Interviewer: The target is a bacterial DUF2442 domain-containing protein: MSGLAGKEVHIDDQFLHVDLMDGRRISTPIHWYPQLEQASLNDLKHYQFICDGTGIEWGTLDYHLNIENMLQFEYNQNVA

The starting nanobody, numbered sequentially along its chain: EVQLQASGGGLVQAGGSLRLSCAASGRTISNYVMAWFRQAPGKEREFVTAILPGGGGASYTDSVKGRFTISRDNAKNTVYLEMNSLKPEDTAVYYCATGRAYIEIGDIPIPIAQYWGQGTQVTVSS

The two are predicted to dock like this:
């Protein structure tokens, strides 16, 4: 799990996609991330990888996430 | 929570057919990636097939392409695996699994499985 370093982020109307340095892609429902889902396209383009590639930060949104947590579902009324 | 119940396995002669079902309860699975895995005795569990939500299509491991078909019936909250031209090498316990998220390895979408069924035995005699 600690080897989940991101290379590129793509967002569409259904998913947050993160391309990993090892050639895999993780795809999670975009509605799990309300701050991303509701953001402007311009804000979504302003991201950077942090923590040796294991985290993603959207500075203009003051939002970040850990790529490892994309692999885990936590029960929440908004995502169920 | 999602509970999955796989069924439809059995003993069949080579060249025969079986239809497996994976009935889900607890939550509607229409937005879930649904997949079948199989595990032969003494071997690691391997991916067989998956179907994406929203008409995103289905993917198959090479050894079953053209013989197996995955389908989904959202009204019944159920996924099916039609298995034709069965071979002894298809003998395994077949598990269904599901998750809302997935990981792609070489264009094959594999669900990040949050829920697993108990499995159903398929035995293909030569």
């Amino acid at each position: 799990m600690s080897g989940l370093a991101g290379k590129e982020v793509h967002i569409d109307d259904q998913f947050l996609h993160v391309d990993l340095m090892d050639g895999r892609r993780i795809s999670t429902p975009i509605h799990w991330y309300p701050q991303l889902e509701q953001a402007s396209l311009n804000d979504l383009k302003h991201y950077q990888f942090i923590c040796d590639g294991t985290g993603i930060e959207w500075g203009t949104l003051d939002y970040h996430l850990n790529i490892e947590n994309m692999l885990q579902f936590e029960y929440n009324q908004n995502v169920a | 929570e999602v509970q999955l119940q796989a069924s439809g396995g059995g003993l069949v002669q080579a060249g025969g057919s079986l239809r497996l079902s994976c009935a889900a309860s607890g939550r509607t699975i229409s937005n879930y990636v649904m997949a079948w895995f199989r595990q032969a005795p003494g071997k690691e569990r391997e991916f067989v097939t998956a179907i994406l939500p929203g008409g995103g299509g289905a993917s198959y491991t090479d050894s079953v392409k053209g013989r197996f078909t995955i389908s989904r019936d959202n009204a019944k909250n159920t996924v099916y695996l039609e298995m034709n031209s069965l071979k002894p090498e298809d003998t395994a316990v077949y598990y269904c699994a599901t998750g809302r998220a997935y990981i792609e390895i070489g264009d094959i979408p594999i669900p990040i499985a949050q829920y697993w069924g108990q499995g159903t035995q398929v035995t293909v005699s030569s």

Designer: Every structure and binding effect here is predicted from modelled interfaces, not measured.

Interviewer: The first trial makes p.Ala101Arg and p.Glu104Asp in the binder's CDR3. Ala101 rests against target Thr28 and Trp32, while Glu104 makes a backbone hydrogen bond with target Arg25. How would this fare against the starting design, our template?

Designer: Likely far worse. The model finds no reliable binding position. Arginine may overfill alanine's space, though the two swaps can't be separated.

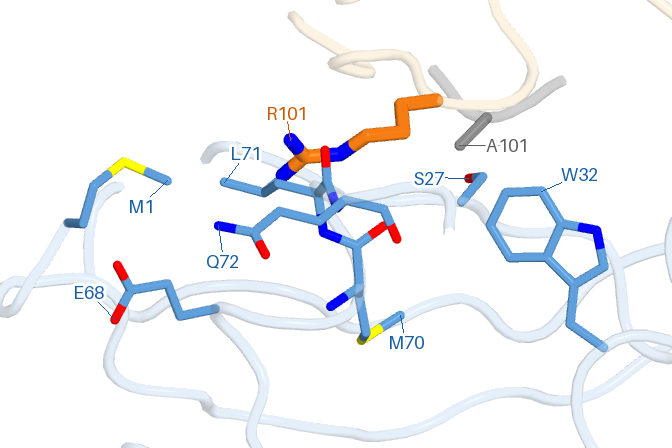
Binder p.Ala101Arg, overlaid on the template's pose near target Trp32 and Leu71, with the old side chain gray, the new one orange and target residues blue. Here and below, any dashes link polar atoms that lie close in one sampled model; some don't hold up in repeat predictions, and the text doesn't count them.

Interviewer: Take p.Arg100Phe, p.Tyr102Thr and p.Ile103Gln. Arg100 touches target Pro29 and hydrogen-bonds to His31. Tyr102 lies against target Phe15 and Ser27, pairing backbones with the latter, and Ile103 meets Arg24 and Ile26. Help or harm?

Designer: Severe harm is predicted, with no convincing pose. Losing a hydrogen-bonding group, a ring at 102 and a hydrophobic side chain at 103 may remove too much support.

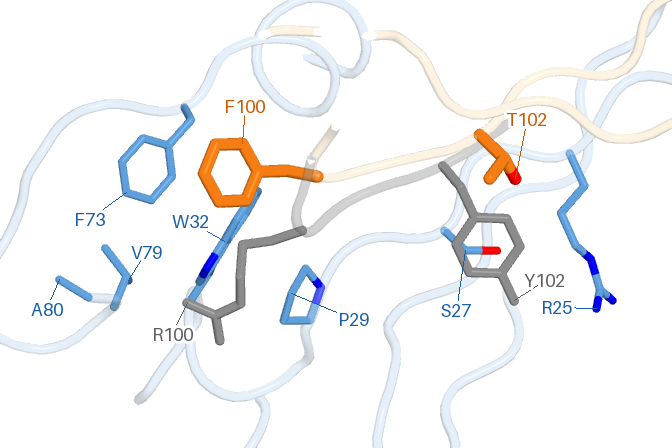
Binder p.Arg100Phe and p.Tyr102Thr, overlaid on the template's pose near target Ser27, Pro29 and Trp32.

Interviewer: Are p.Ile103Val and p.Ile112Val an upgrade? Ile103 contacts target Arg24 and Ile26, and Ile112, further along CDR3, contacts target Leu71.

Designer: No, a predicted sideways move, so the template stays. Val103 keeps Arg24 but loses Ile26, and Val112 only grazes Leu71 and Phe73. Both positions seem to tolerate a slightly shorter hydrophobic side chain.

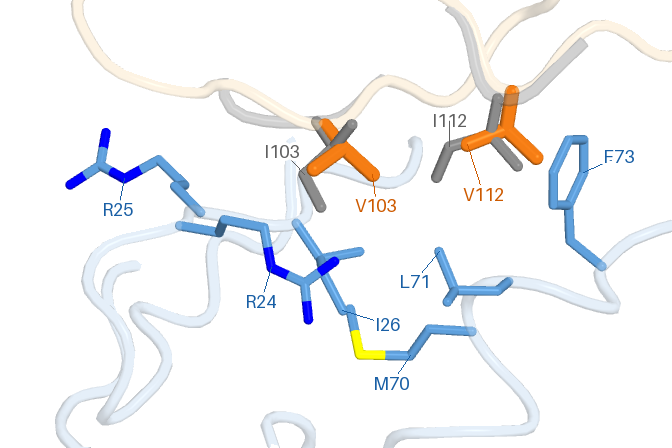
Binder p.Ile103Val and p.Ile112Val with target Arg24, Ile26 and Leu71.

Interviewer: Would p.Arg100Gln with p.Gln114Ser change binding? Arg100 engages target Pro29 and His31, and Gln114 leans on target Phe73.

Designer: Yes, predicted binding is far stronger, and this becomes the template. The pose shifts. Gln100 gives up the His31 hydrogen bond but sits against Pro29 and Trp32, while Ser114 keeps Phe73. Shorter, neutral glutamine may suit that ring-lined surface better, though either swap could be responsible.

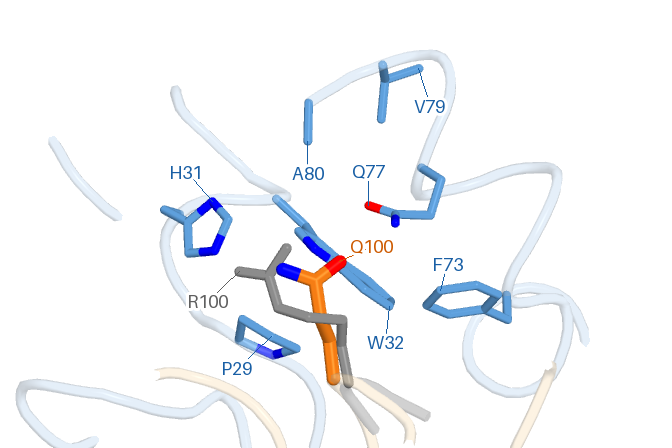
Binder p.Arg100Gln with target Pro29, His31 and Trp32.

Interviewer: True or false: p.Tyr32Lys, p.Ile112Glu and p.Ser114Leu weaken binding. The binder's Tyr32, in CDR1, has no lasting contact, while Ile112 meets target Leu71 and Ser114 meets Phe73.

Designer: True, it is predicted to be much weaker. Lys32 stays clear of the target, Glu112 moves to Phe73, and Leu114 merely brushes Gln77. Binder Ile103 picks up Leu71. A carboxylate at 112 is plausibly a poor partner for this hydrophobic patch.

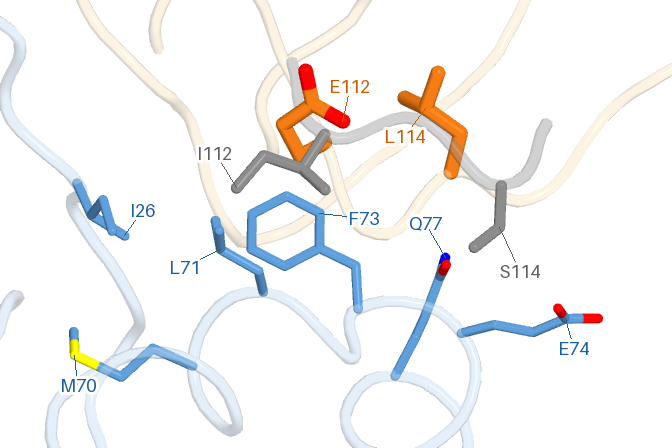
Binder p.Ser114Leu and p.Ile112Glu with target Leu71, Phe73 and Gln77.

Interviewer: Do p.Ala101Asp, p.Ile103Tyr and p.Tyr115Arg weaken binding? Ala101 sits against target Thr28 and Trp32, Ile103 against Arg24 and Ile26, and Tyr115 skims Gln77.

Designer: Yes, greatly, in the prediction. No dependable pose emerges. Burying aspartate beside Trp32 could be costly, and tyrosine may crowd position 103.

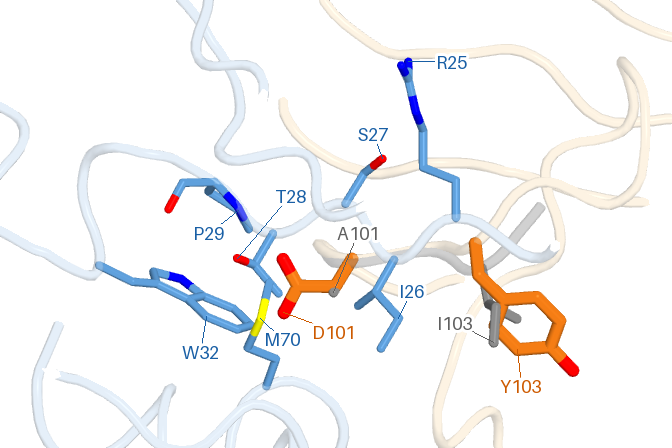
Binder p.Ile103Tyr and p.Ala101Asp, overlaid on the template's pose near target Ile26, Thr28 and Trp32.

Interviewer: How would p.Glu104Gln, p.Ile108Leu and p.Pro109Arg fare? Glu104 pairs backbones with target Arg25 and also rests against it. The other two, also in CDR3, have no persistent contact.

Designer: Likely better, and all three carry forward into the template. Gln104 keeps just the backbone bond, Leu108 and Arg109 stay off the target, and binder Ile103 trades Ile26 for Leu71. The loop may settle differently, but these contacts don't clearly explain the gain.

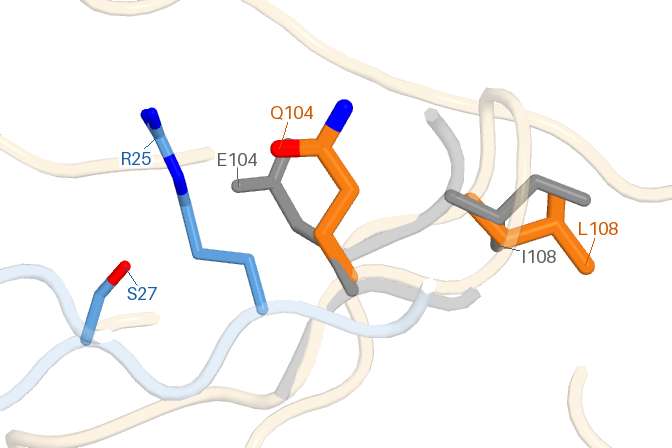
Binder p.Glu104Gln and p.Ile108Leu with target Arg25 and Ser27.

Interviewer: Tell me plainly whether p.Gln100Gly, p.Gln104Glu and p.Ser114Arg help or harm. In this template, Gln100 touches target Pro29, Trp32 and Tyr75, Gln104 bonds to Arg25's backbone, and Ser114 hydrogen-bonds to Glu74.

Designer: They harm predicted binding badly. Gly100 hardly reaches Phe15, Pro29 and Trp32. Glu104 retains the backbone bond, while Arg114 bonds to Leu71's backbone and touches Gln72. Removing the side chain at 100 probably costs packing that the new contacts don't replace.

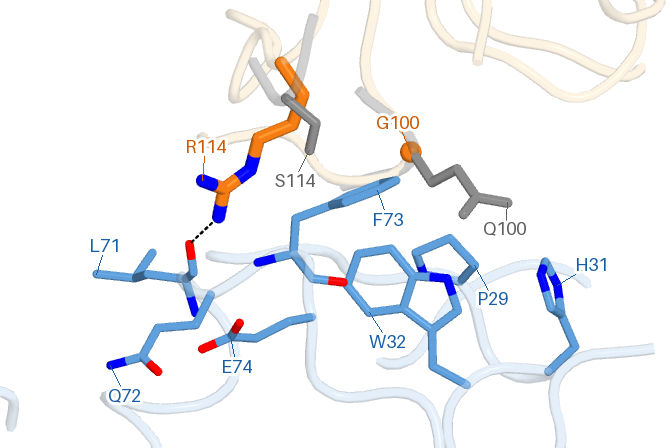
Binder p.Gln100Gly and p.Ser114Arg with target Pro29, Trp32, Leu71 and Gln72.

Interviewer: Is p.Ala101Leu with p.Tyr102Leu an upgrade? Ala101 meets target Thr28 and Trp32, and Tyr102 meets Phe15 and Ser27.

Designer: No, a steep predicted downgrade, without a credible pose. Leucine may be too bulky at 101, hydrophobic though it is, and it lacks tyrosine's flat face at 102.

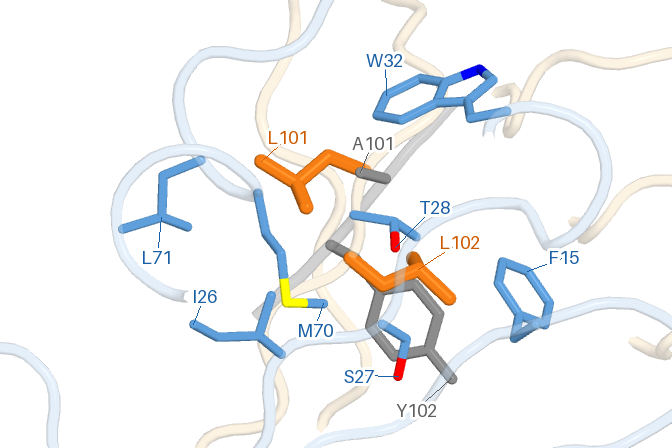
Binder p.Tyr102Leu and p.Ala101Leu, overlaid on the template's pose near target Phe15, Thr28 and Trp32.

Interviewer: Would p.Ala101Val, p.Gln104Lys and p.Tyr115Ala make a difference? Ala101 touches target Thr28 and Trp32, Gln104 pairs with Arg25, and Tyr115 now has no regular contact.

Designer: Yes, modelled binding is far weaker. Val101 and Lys104 keep those contacts and Ala115 makes none, but binder Ile112 loses Leu71. Even valine might nudge the loop outward, or lysine might be repelled by Arg25.

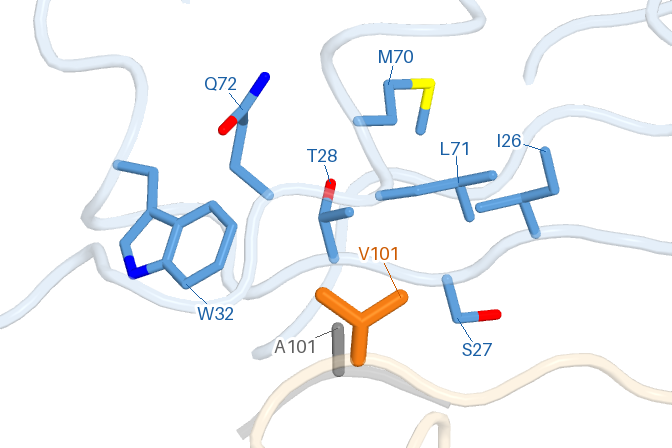
Binder p.Ala101Val with target Thr28, Trp32 and Leu71.

Interviewer: True or false: p.Ala101Tyr and p.Gln104Tyr make a weaker binder. They replace the residues meeting target Thr28 and Trp32, and Arg25, respectively.

Designer: True, much weaker by prediction, and the model can't place the binder with confidence. That fits a cramped site at 101, although Tyr104 may contribute.

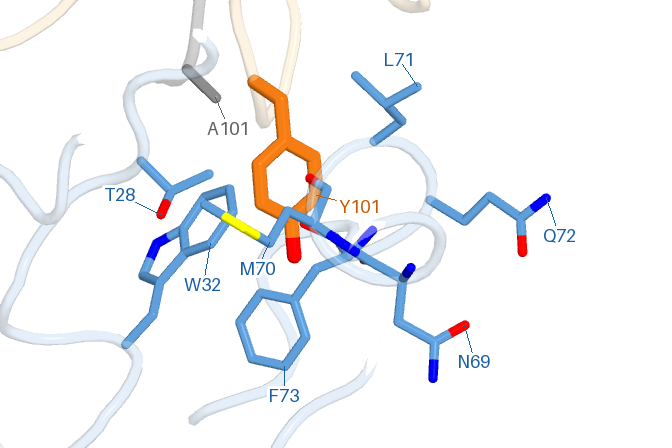
Binder p.Ala101Tyr, overlaid on the template's pose near target Thr28, Trp32 and Leu71.

Interviewer: Do p.Pro53His, p.Gln100Leu and p.Tyr102Val weaken binding? Pro53, in CDR2, grazes target Gln14 and Phe15. Gln100 contacts Pro29, Trp32 and Tyr75, and Tyr102 contacts Phe15 and Ser27.

Designer: Yes, a large loss is expected. His53 only brushes Phe15, Leu100 keeps just Pro29, and Val102 holds the Ser27 backbone bond without the packing. Binder Ile103 returns from Leu71 to Ile26. Backbone pairing apparently can't make up for lost contact with the target's aromatic rings.

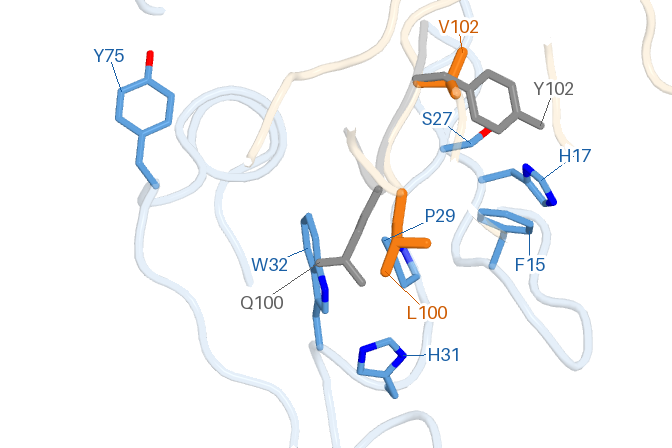
Binder p.Gln100Leu and p.Tyr102Val with target Phe15, Ser27, Pro29 and Trp32.

Interviewer: How would the binder fare with p.Ile105Thr and p.Ser114Lys? Ile105 lies against target Arg24, and Ser114 hydrogen-bonds to Glu74.

Designer: Likely better, so this is the new template. Yet Thr105 scarcely touches Arg24, and Lys114 has no stable contact, so the contacts don't account for it. Lysine could feel a loose attraction to Glu74, but that is speculative, since the variant with arginine here did poorly.

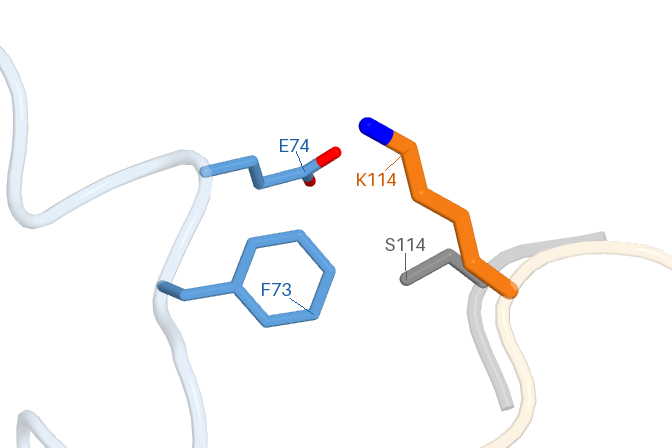
Binder p.Ser114Lys with target Phe73 and Glu74.

Interviewer: Do p.Tyr102Val, p.Ile112Ser and p.Lys114Tyr help or harm? Tyr102 engages target Phe15 and Ser27, Ile112 engages Leu71, and Lys114 has no fixed partner.

Designer: The prediction is serious harm, with no trustworthy pose. Shrinking both 102 and 112 probably strips packing from separate parts of the interface.

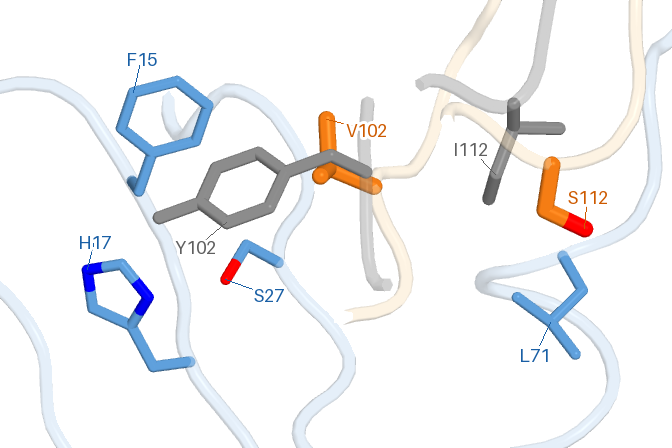
Binder p.Tyr102Val and p.Ile112Ser with target Phe15, Ser27 and Leu71.

Interviewer: Are p.Ala101Phe, p.Tyr102Phe and p.Ile112Trp an upgrade? The template's residues meet target Thr28 and Trp32, Phe15 and Ser27, and Leu71, respectively.

Designer: No, a major predicted downgrade, and the binder's placement is uncertain. Large rings at 101 and 112 may not fit. That leaves open whether Phe102 alone would be tolerated.

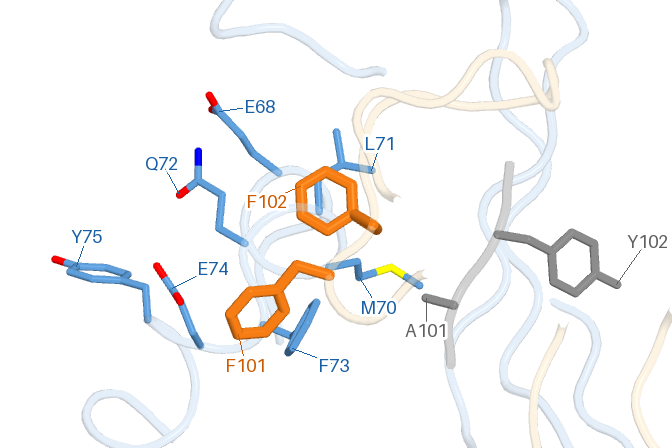
Binder p.Ala101Phe and p.Tyr102Phe, overlaid on the template's pose near target Met70, Leu71 and Phe73.

Interviewer: Would p.Tyr102Leu and p.Gln104Thr alter binding? Tyr102 rests on target Phe15 and Ser27, and the two residues pair backbones with Ser27 and Arg25, respectively.

Designer: Yes, it is predicted to be weaker, although all those contacts survive. Leucine may match Phe15 less well than a ring does, or threonine may suit 104 less. The pose holds here, which points toward Leu101 as the reason it vanished with the paired leucines.

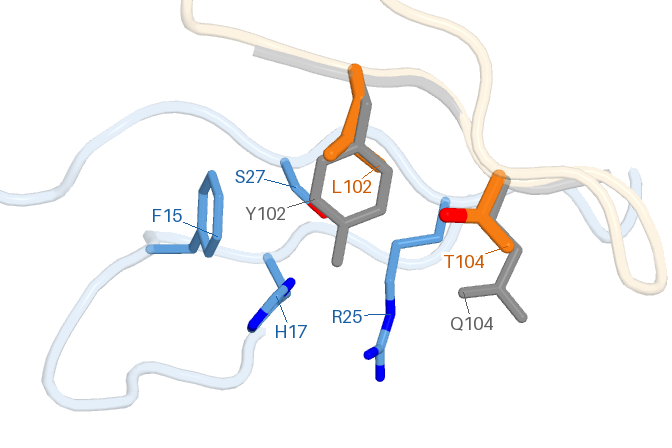
Binder p.Tyr102Leu and p.Gln104Thr with target Phe15, Arg25 and Ser27.

Interviewer: Which design comes out best overall?

Designer: The one carrying p.Arg100Gln, p.Glu104Gln, p.Ile105Thr, p.Ile108Leu, p.Pro109Arg and p.Gln114Lys. It is predicted to bind far better than the start, with a confidently modelled interface.

Its sequence is: EVQLQASGGGLVQAGGSLRLSCAASGRTISNYVMAWFRQAPGKEREFVTAILPGGGGASYTDSVKGRFTISRDNAKNTVYLEMNSLKPEDTAVYYCATGQAYIQTGDLRIPIAKYWGQGTQVTVSS

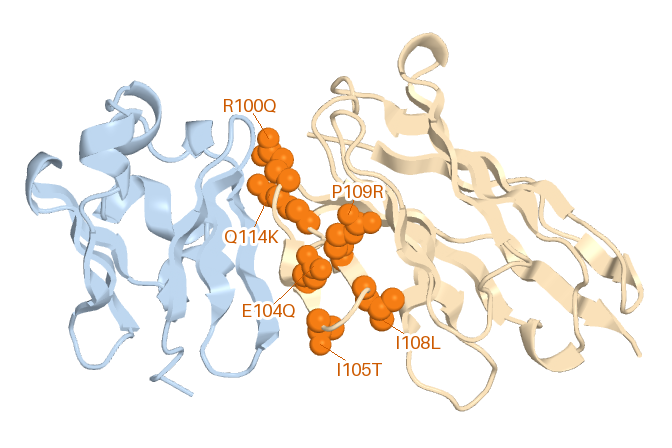
The whole final complex, with the target pale blue, the binder pale orange and side chains that differ from the start as orange spheres.

Interviewer: What does this target want from a binder?

Designer: The predictions favor a CDR3 that runs along the target's strand, with binder positions 102 and 104 pairing backbones with Ser27 and Arg25. They favor glutamine at 100 against Pro29 and Trp32, tiny alanine at 101 against Thr28 and Trp32, and tyrosine at 102 against Phe15, which binder Pro53 also touches. Positions 103 and 112 suit isoleucine or valine, and in the best design both meet Leu71, with 103 also touching Arg24. Glutamine does best at 104, while 105 and 114 seem not to need close contact.

The predictions argue against enlarging 101, removing the ring at 102, emptying 100, or putting polar or very bulky side chains at 103 and 112. Every trial combines swaps, so each of these preferences is an inference.